Engineer: The target is YhbY, a bacterial RNA-binding protein. Where does the antibody Fv sit on it?

Analyst: Across an acidic helix, a neighboring strand and several loops with hydrophobic and basic side chains. These structures, and the effects found by comparing their interfaces, are all computed rather than measured.

Engineer: Here is the target: MQLAGFQRKHLKGLAHGLKPIVFVGKEGLTDPVHDAVEEALLGHELIKVRFLDFKDQRKDLAEKLAKKSQSALVGMIGHLAILYRPHPEPEHRRVELPTKKDKKEKKKDK

The starting binder, numbered sequentially along each chain: VH: DVKLQESGGGLVQPGGSLKLSCAASGFTLSSGGNSWVRQTPEKRLEWVAYINYSGDRTYYPDTVKGRFTISRDNAKNTLYLQMNSLKEDTAMYYCARLQYTYDYNTYDSVWGAGTTVTVSS VL: DIQMTQSPSSLSASLGGKVTITCKASQDIHELLAWYQHKPGKGPRLLIHYADNLQPGIPSRFSGSGSGRDYSFSISNLEPEDIATYYCLQNFLYRTFGGGTKLEIK

The first candidate has heavy-chain R57Q and light-chain L32I. Arg57 forms a salt bridge with target Asp35, near Lys68, while Leu32 rests on target Ile21 and Phe23. What happens?

Analyst: It is predicted to bind far worse, with no reliable placement on the target. Losing the charge pair or reshaping the hydrophobic contact could be responsible.

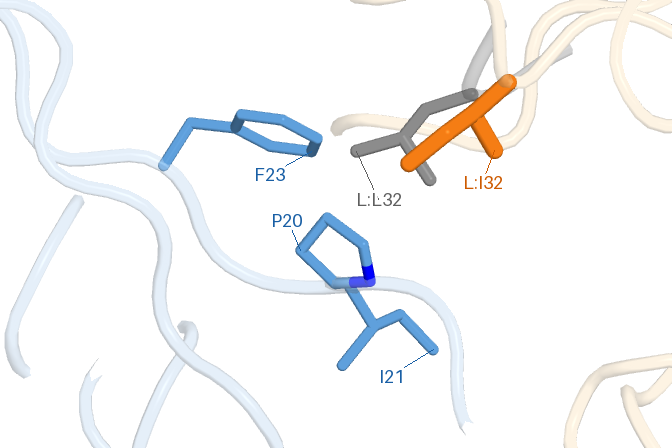
Light-chain L32I by target Ile21 and Phe23, with the old side chain gray, the new one orange and target residues blue. The close-ups each come from a single predicted structure, whose polar contacts are dashed; the text follows the consensus of the predictions, so the two can differ.

Engineer: What about light-chain Y50E, F92K and Y94F? Tyr50 lies along target Lys19, Pro20 and Ile21, hydrogen-bonding to the Pro20 backbone. Phe92 meets target Phe23, and Tyr94 meets Pro32.

Analyst: The trio is computed to be very unfavorable, and the pose becomes uncertain. Charges may be poor substitutes for rings on these largely nonpolar surfaces. The starting design remains the running best.

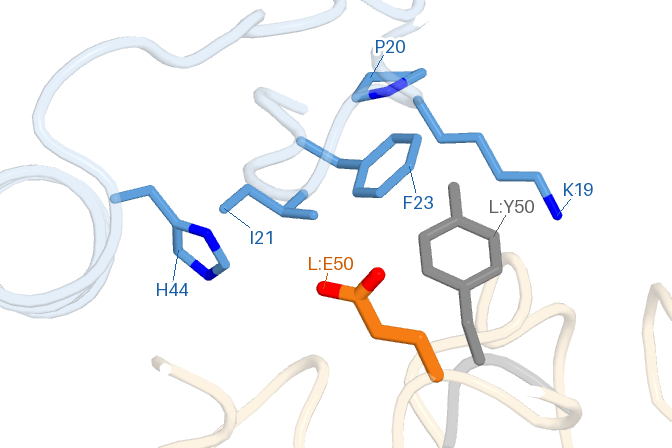
Light-chain Y50E near target Lys19, Pro20 and Ile21.

Engineer: Take heavy-chain Y53N with light-chain F92L. Tyr53 covers target Glu38, Leu42 and Pro88, and Phe92 touches target Phe23.

Analyst: This is predicted to bind better and becomes the running best. Asn53 gives up Pro88 but hydrogen-bonds to Glu38, and Leu92 keeps Phe23. Some contacts elsewhere vanish, including a salt bridge to target Lys19, so the source of the gain is unclear.

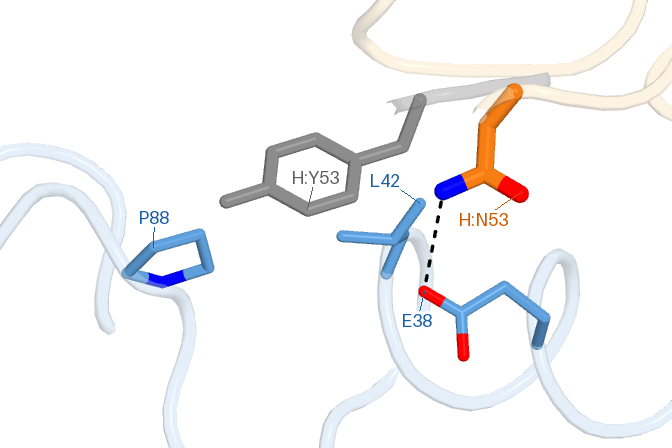
Heavy-chain Y53N beside target Glu38, Leu42 and Pro88.

Engineer: Suppose heavy-chain N53Y and light-chain L92F undo that, alongside heavy-chain Y102G. Asn53 holds target Glu38 and Leu42, Leu92 holds Phe23, and Tyr102 leans on target His44.

Analyst: The combination is computed to be unfavorable. Tyr53 lacks the Glu38 hydrogen bond, Phe92 adds target Leu52, and Gly102 only grazes target Lys19 and Ile21. The cost cannot be assigned to one mutation.

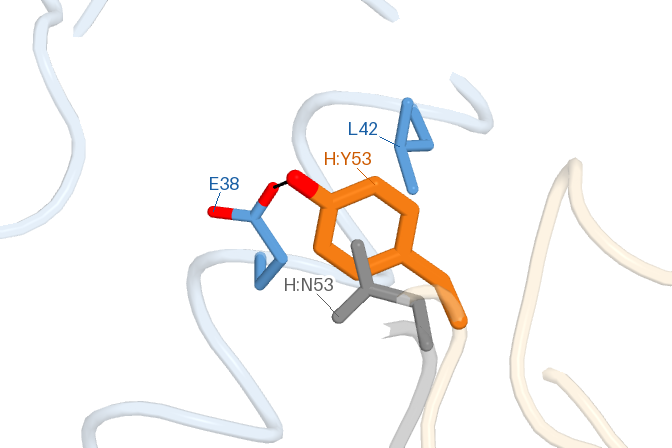
Heavy-chain N53Y beside target Glu38 and Leu42.

Engineer: And heavy-chain Y102G with G33A? Tyr102 again starts against target His44, while Gly33 hardly reaches target Glu39.

Analyst: That pair is predicted to bind better, and both mutations enter the running best. Ala33 settles against Glu39, while Gly102 has no stable contact. The methyl may fill a gap, and glycine may let CDR-H3 adjust.

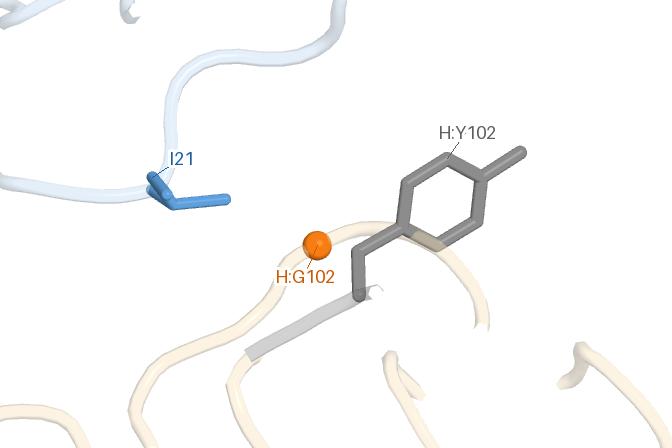
Heavy-chain Y102G near target Ile21, with the old binder laid onto the new pose.

Engineer: Now keep heavy-chain Ala33 but apply heavy-chain N53Y and G102Y, plus light-chain L92F. Asn53 bonds to target Glu38 and touches Leu42, Gly102 is free, and Leu92 meets target Phe23.

Analyst: Predicted binding is worse. Tyr102 regains target His44 and Phe92 keeps Phe23, but the Glu38 hydrogen bond goes. Ala33 alone apparently cannot match the running best.

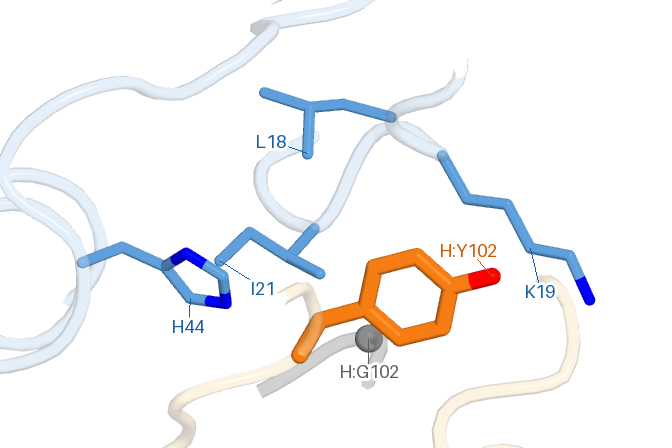
Heavy-chain G102Y near target Leu18, Lys19, Ile21 and His44.

Engineer: How about heavy-chain N53V and light-chain L92V, where Asn53 engages target Glu38 and Leu42, and Leu92 engages Phe23?

Analyst: The computed effect is about neutral, so the running best stays. Val53 sits against target Glu38, Glu39 and Leu42, while Val92 just brushes Phe23. Either the hydrogen bond is dispensable or gains and losses cancel.

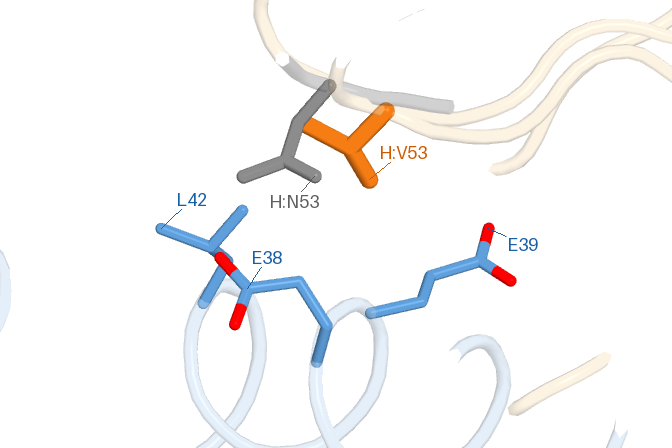
Heavy-chain N53V among target Glu38, Glu39 and Leu42.

Engineer: Consider heavy-chain R57D with light-chain L92I. Arg57 lies against target Asp31 and Asp35, pairing with the latter, and Leu92 touches target Phe23.

Analyst: These are computed to be strongly unfavorable. Ile92 still meets Phe23, but Asp57 puts a negative charge beside Asp35. Turning attraction into repulsion is the likelier cause.

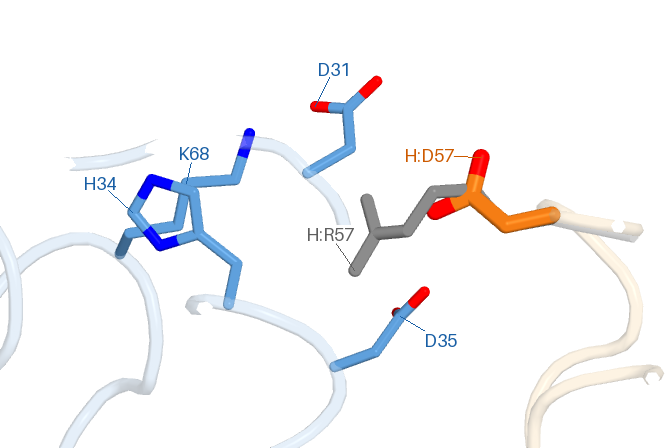
Heavy-chain R57D near target Asp31, Asp35 and Lys68.

Engineer: What do heavy-chain D56S, D103N and N105F do? Asp56 has no lasting contact, and Asp103 and Asn105 only skim target His44.

Analyst: The candidate is predicted to bind worse. Phe105 reaches target Glu39, Ser56 stays free, and Asn103 grazes target Ile21 and His44. The pose shifts: heavy-chain Tyr59 gains target Asp35, but heavy-chain Ala33 loses Glu39 and heavy-chain Asn53 loses its Glu38 bond. The new ring may displace the binder.

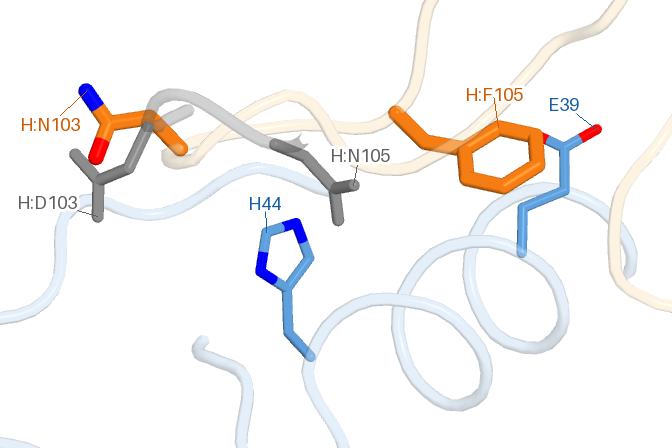
Heavy-chain N105F and D103N near target Glu39 and His44, with the old binder laid onto the new pose.

Engineer: And heavy-chain T101L alone? Thr101 makes only glancing contact with target His44.

Analyst: Predicted binding is essentially unchanged, and the mutation is not kept. Leu101 scarcely reaches target Gly43, so its extra hydrophobic surface probably finds little to cover.

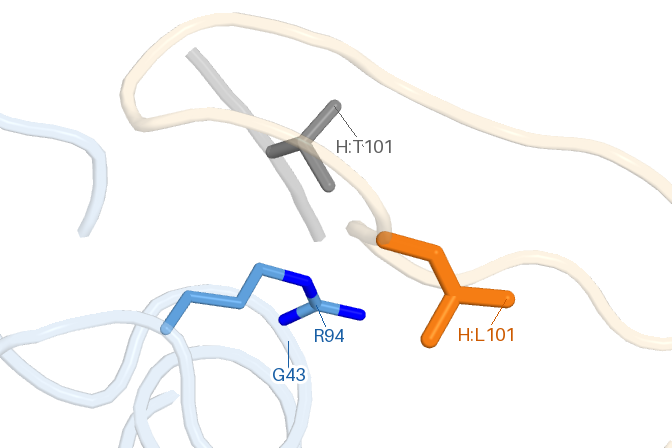
Heavy-chain T101L near target Gly43 and Arg94, with the old binder laid onto the new pose.

Engineer: Next come heavy-chain N52D and N105E. Asn52 lightly touches target Asp35, and Asn105 lightly touches His44.

Analyst: They are computed to be highly unfavorable, leaving no trustworthy pose. Added negative charge facing an acidic helix is a plausible reason, even at positions with little contact.

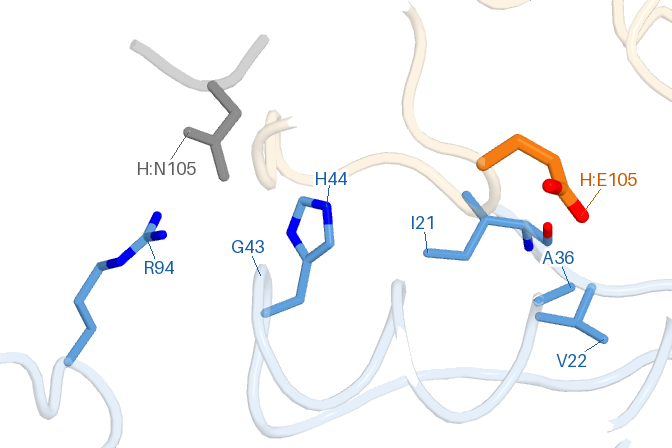
Heavy-chain N105E near target Ile21, Gly43 and His44, with the variant laid onto the earlier design's pose.

Engineer: What about heavy-chain N53Y by itself? Asn53 still hydrogen-bonds to target Glu38 and touches Leu42.

Analyst: It is predicted to bind better and joins the running best. Tyr53 spans Glu38, Leu42 and target Pro88, and that broader coverage seems to outweigh the hydrogen bond. Earlier losses involving this mutation may therefore reflect its partners, which both times included light-chain L92F.

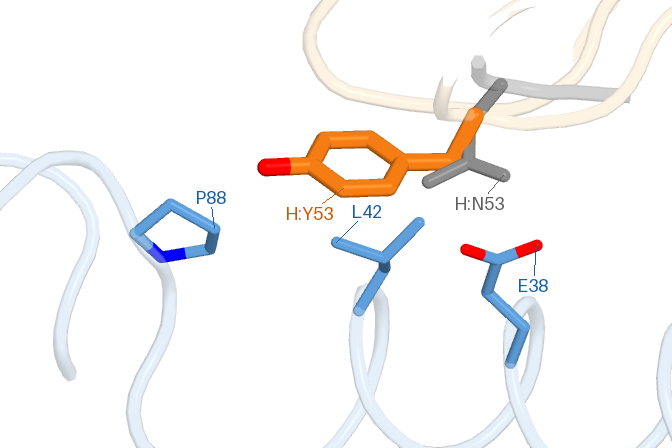
Heavy-chain N53Y with target Glu38, Leu42 and Pro88.

Engineer: Take heavy-chain N52T and light-chain H30R. Asn52 sits at the edge of target Asp35, and His30 rests on target Phe23 and Leu52.

Analyst: Predicted binding is much worse, with no dependable pose. Arginine may suit that hydrophobic patch poorly, though both candidates that replace Asn52 lose their pose, so it could matter too.

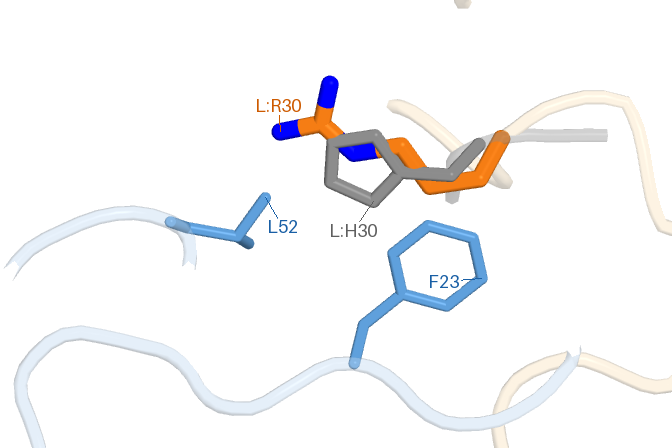
Light-chain H30R by target Phe23 and Leu52.

Engineer: How do heavy-chain R57W and Y100N fare with light-chain L32M? Arg57 contacts target Asp31 and pairs with Asp35, Tyr100 now grazes target Glu39 and Gly43, and Leu32 covers target Ile21 and Phe23.

Analyst: The set is computed to be very unfavorable. Asn100 hydrogen-bonds to target Gly43 and Arg94, and Met32 keeps both contacts. However, Trp57 touches Asp35 without a salt bridge, and heavy-chain Ala33 and Tyr53 lose Glu39 and Glu38 respectively. A weaker hold on the acidic helix probably outweighs the new bonds.

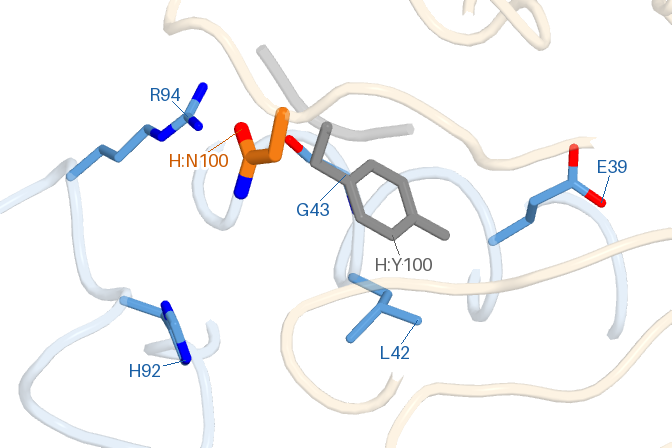
Heavy-chain Y100N near target Glu39, Gly43 and Arg94.

Engineer: And heavy-chain T101W with light-chain L32S? Thr101 just brushes target Arg94, while Leu32 lies on target Ile21 and Phe23.

Analyst: This candidate is predicted to bind far worse and has no convincing placement. Serine strips away hydrophobic surface and tryptophan may crowd the loop, but their effects cannot be separated.

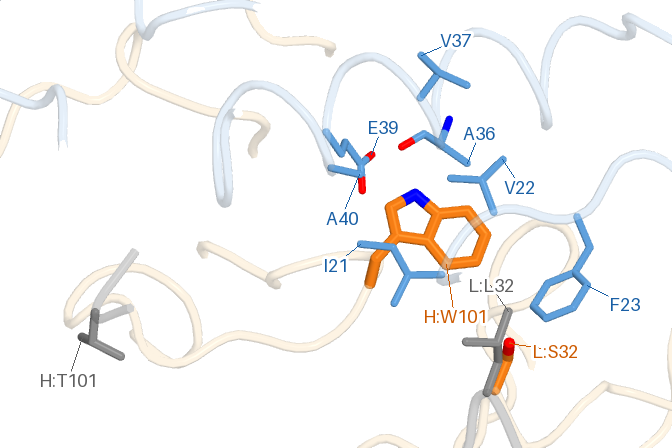
Heavy-chain T101W and light-chain L32S with target Ile21, Phe23 and Glu39, the variant laid onto the earlier design's pose.

Engineer: Consider heavy-chain G32T, A33T and Y100W. Gly32 hardly meets target Leu42, Ala33 sits against target Glu39, and Tyr100 skims Glu39 and Gly43.

Analyst: Together they are computed to be favorable, giving a new running best. Trp100 lies against target Ile21, Glu39, Ala40 and His44, Thr33 keeps Glu39, and Thr32 has no stable contact. Heavy-chain Asp103 gains a salt bridge to target Arg94, while light-chain Leu32 loses Ile21. The larger ring plausibly fills space beside the helix, though no candidate isolates it.

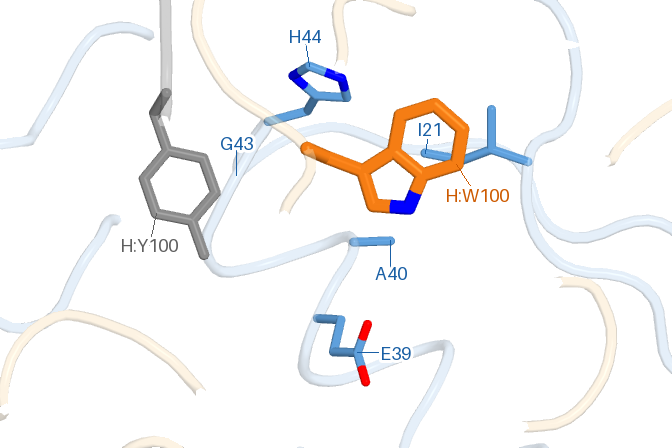
Heavy-chain Y100W among target Ile21, Glu39, Ala40 and His44, with the old binder laid onto the new pose.

Engineer: What of heavy-chain R57K and Y104L? Arg57 now forms salt bridges with target Asp31 and Asp35. Tyr104 covers target Leu18, Lys19, Ile21, His44 and Ile47, and hydrogen-bonds to the Lys19 backbone.

Analyst: The pair is predicted to bind worse. Lys57 pairs only with Asp35, Leu104 keeps only Leu18, and heavy-chain Tyr50 loses target Asp35 and Glu39. New contacts elsewhere apparently do not make up for the reach of arginine and tyrosine.

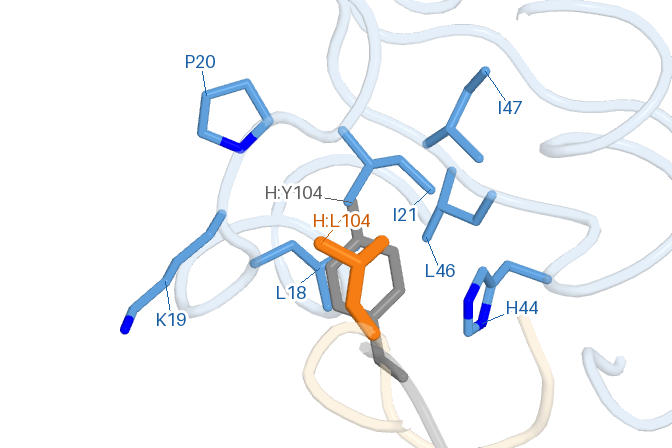
Heavy-chain Y104L near target Leu18, Lys19, Ile21, His44 and Ile47.

Engineer: And heavy-chain R57Y, T101S and T106R? Arg57 pairs with target Asp31 and Asp35, Thr101 grazes target Gly43 and His44, and Thr106 grazes His44.

Analyst: The computed effect is strongly unfavorable. Tyr57 hydrogen-bonds to Asp35, Ser101 bonds to His44 through its backbone, and Arg106 finds no steady partner. The salt bridges at position 57 disappear, as does the one between heavy-chain Asp103 and target Arg94. Neutral hydrogen bonds likely cannot replace them.

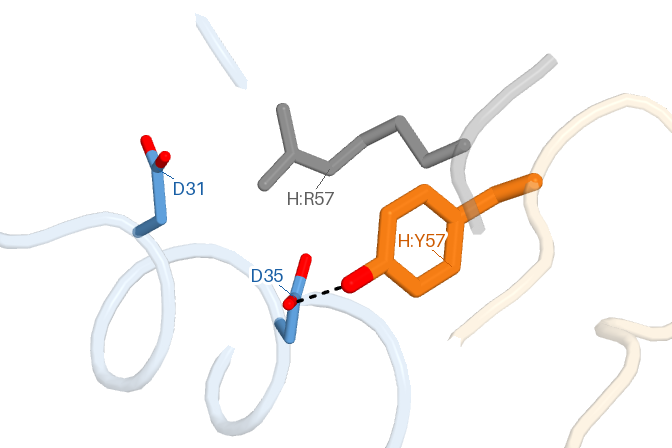
Heavy-chain R57Y beside target Asp31 and Asp35.

Engineer: Which design is best overall?

Analyst: The one with heavy-chain G32T, G33T, Y100W and Y102G, plus light-chain F92L. It is predicted to bind far better than the start, with a confidently modelled interface: VH: DVKLQESGGGLVQPGGSLKLSCAASGFTLSSTTNSWVRQTPEKRLEWVAYINYSGDRTYYPDTVKGRFTISRDNAKNTLYLQMNSLKEDTAMYYCARLQWTGDYNTYDSVWGAGTTVTVSS VL: DIQMTQSPSSLSASLGGKVTITCKASQDIHELLAWYQHKPGKGPRLLIHYADNLQPGIPSRFSGSGSGRDYSFSISNLEPEDIATYYCLQNLLYRTFGGGTKLEIK

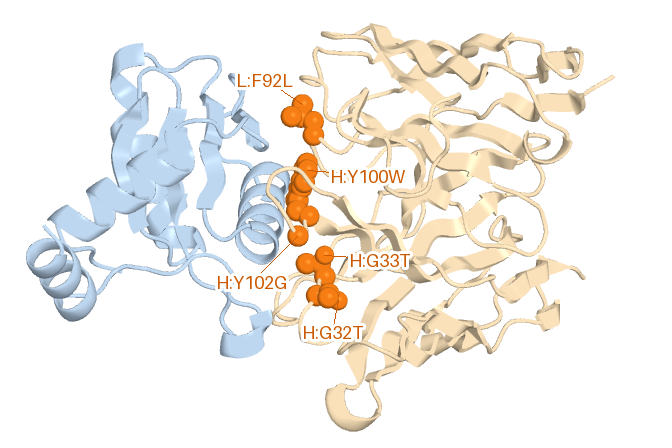
The final complex, with the target pale blue, the binder pale orange and side chains that differ from the start as orange spheres.

Engineer: So what does this target want from a binder?

Analyst: At the acidic helix, the predictions favor heavy-chain Arg57 against target Asp31 and Asp35. Every candidate replacing it fares worse, although each carries other mutations. Target Glu39 takes light-chain Arg95, heavy-chain Tyr50 and a small side chain at heavy-chain 33. Heavy-chain Tyr53, over target Leu42 and Pro88, is the only gain shown by a lone mutation.

In CDR-H3, they favor large aromatics at 100 and 104 around target Ile21 and His44, glycine at 102, and Asp103 facing target Arg94. On the light chain, His30, Leu32 and Leu92 give target Phe23 a largely nonpolar cover, while Tyr50 bonds to the target's Pro20 backbone.

They argue against adding acids near the acidic helix, putting charged or small polar residues on the hydrophobic patch, and trading salt bridges for neutral hydrogen bonds.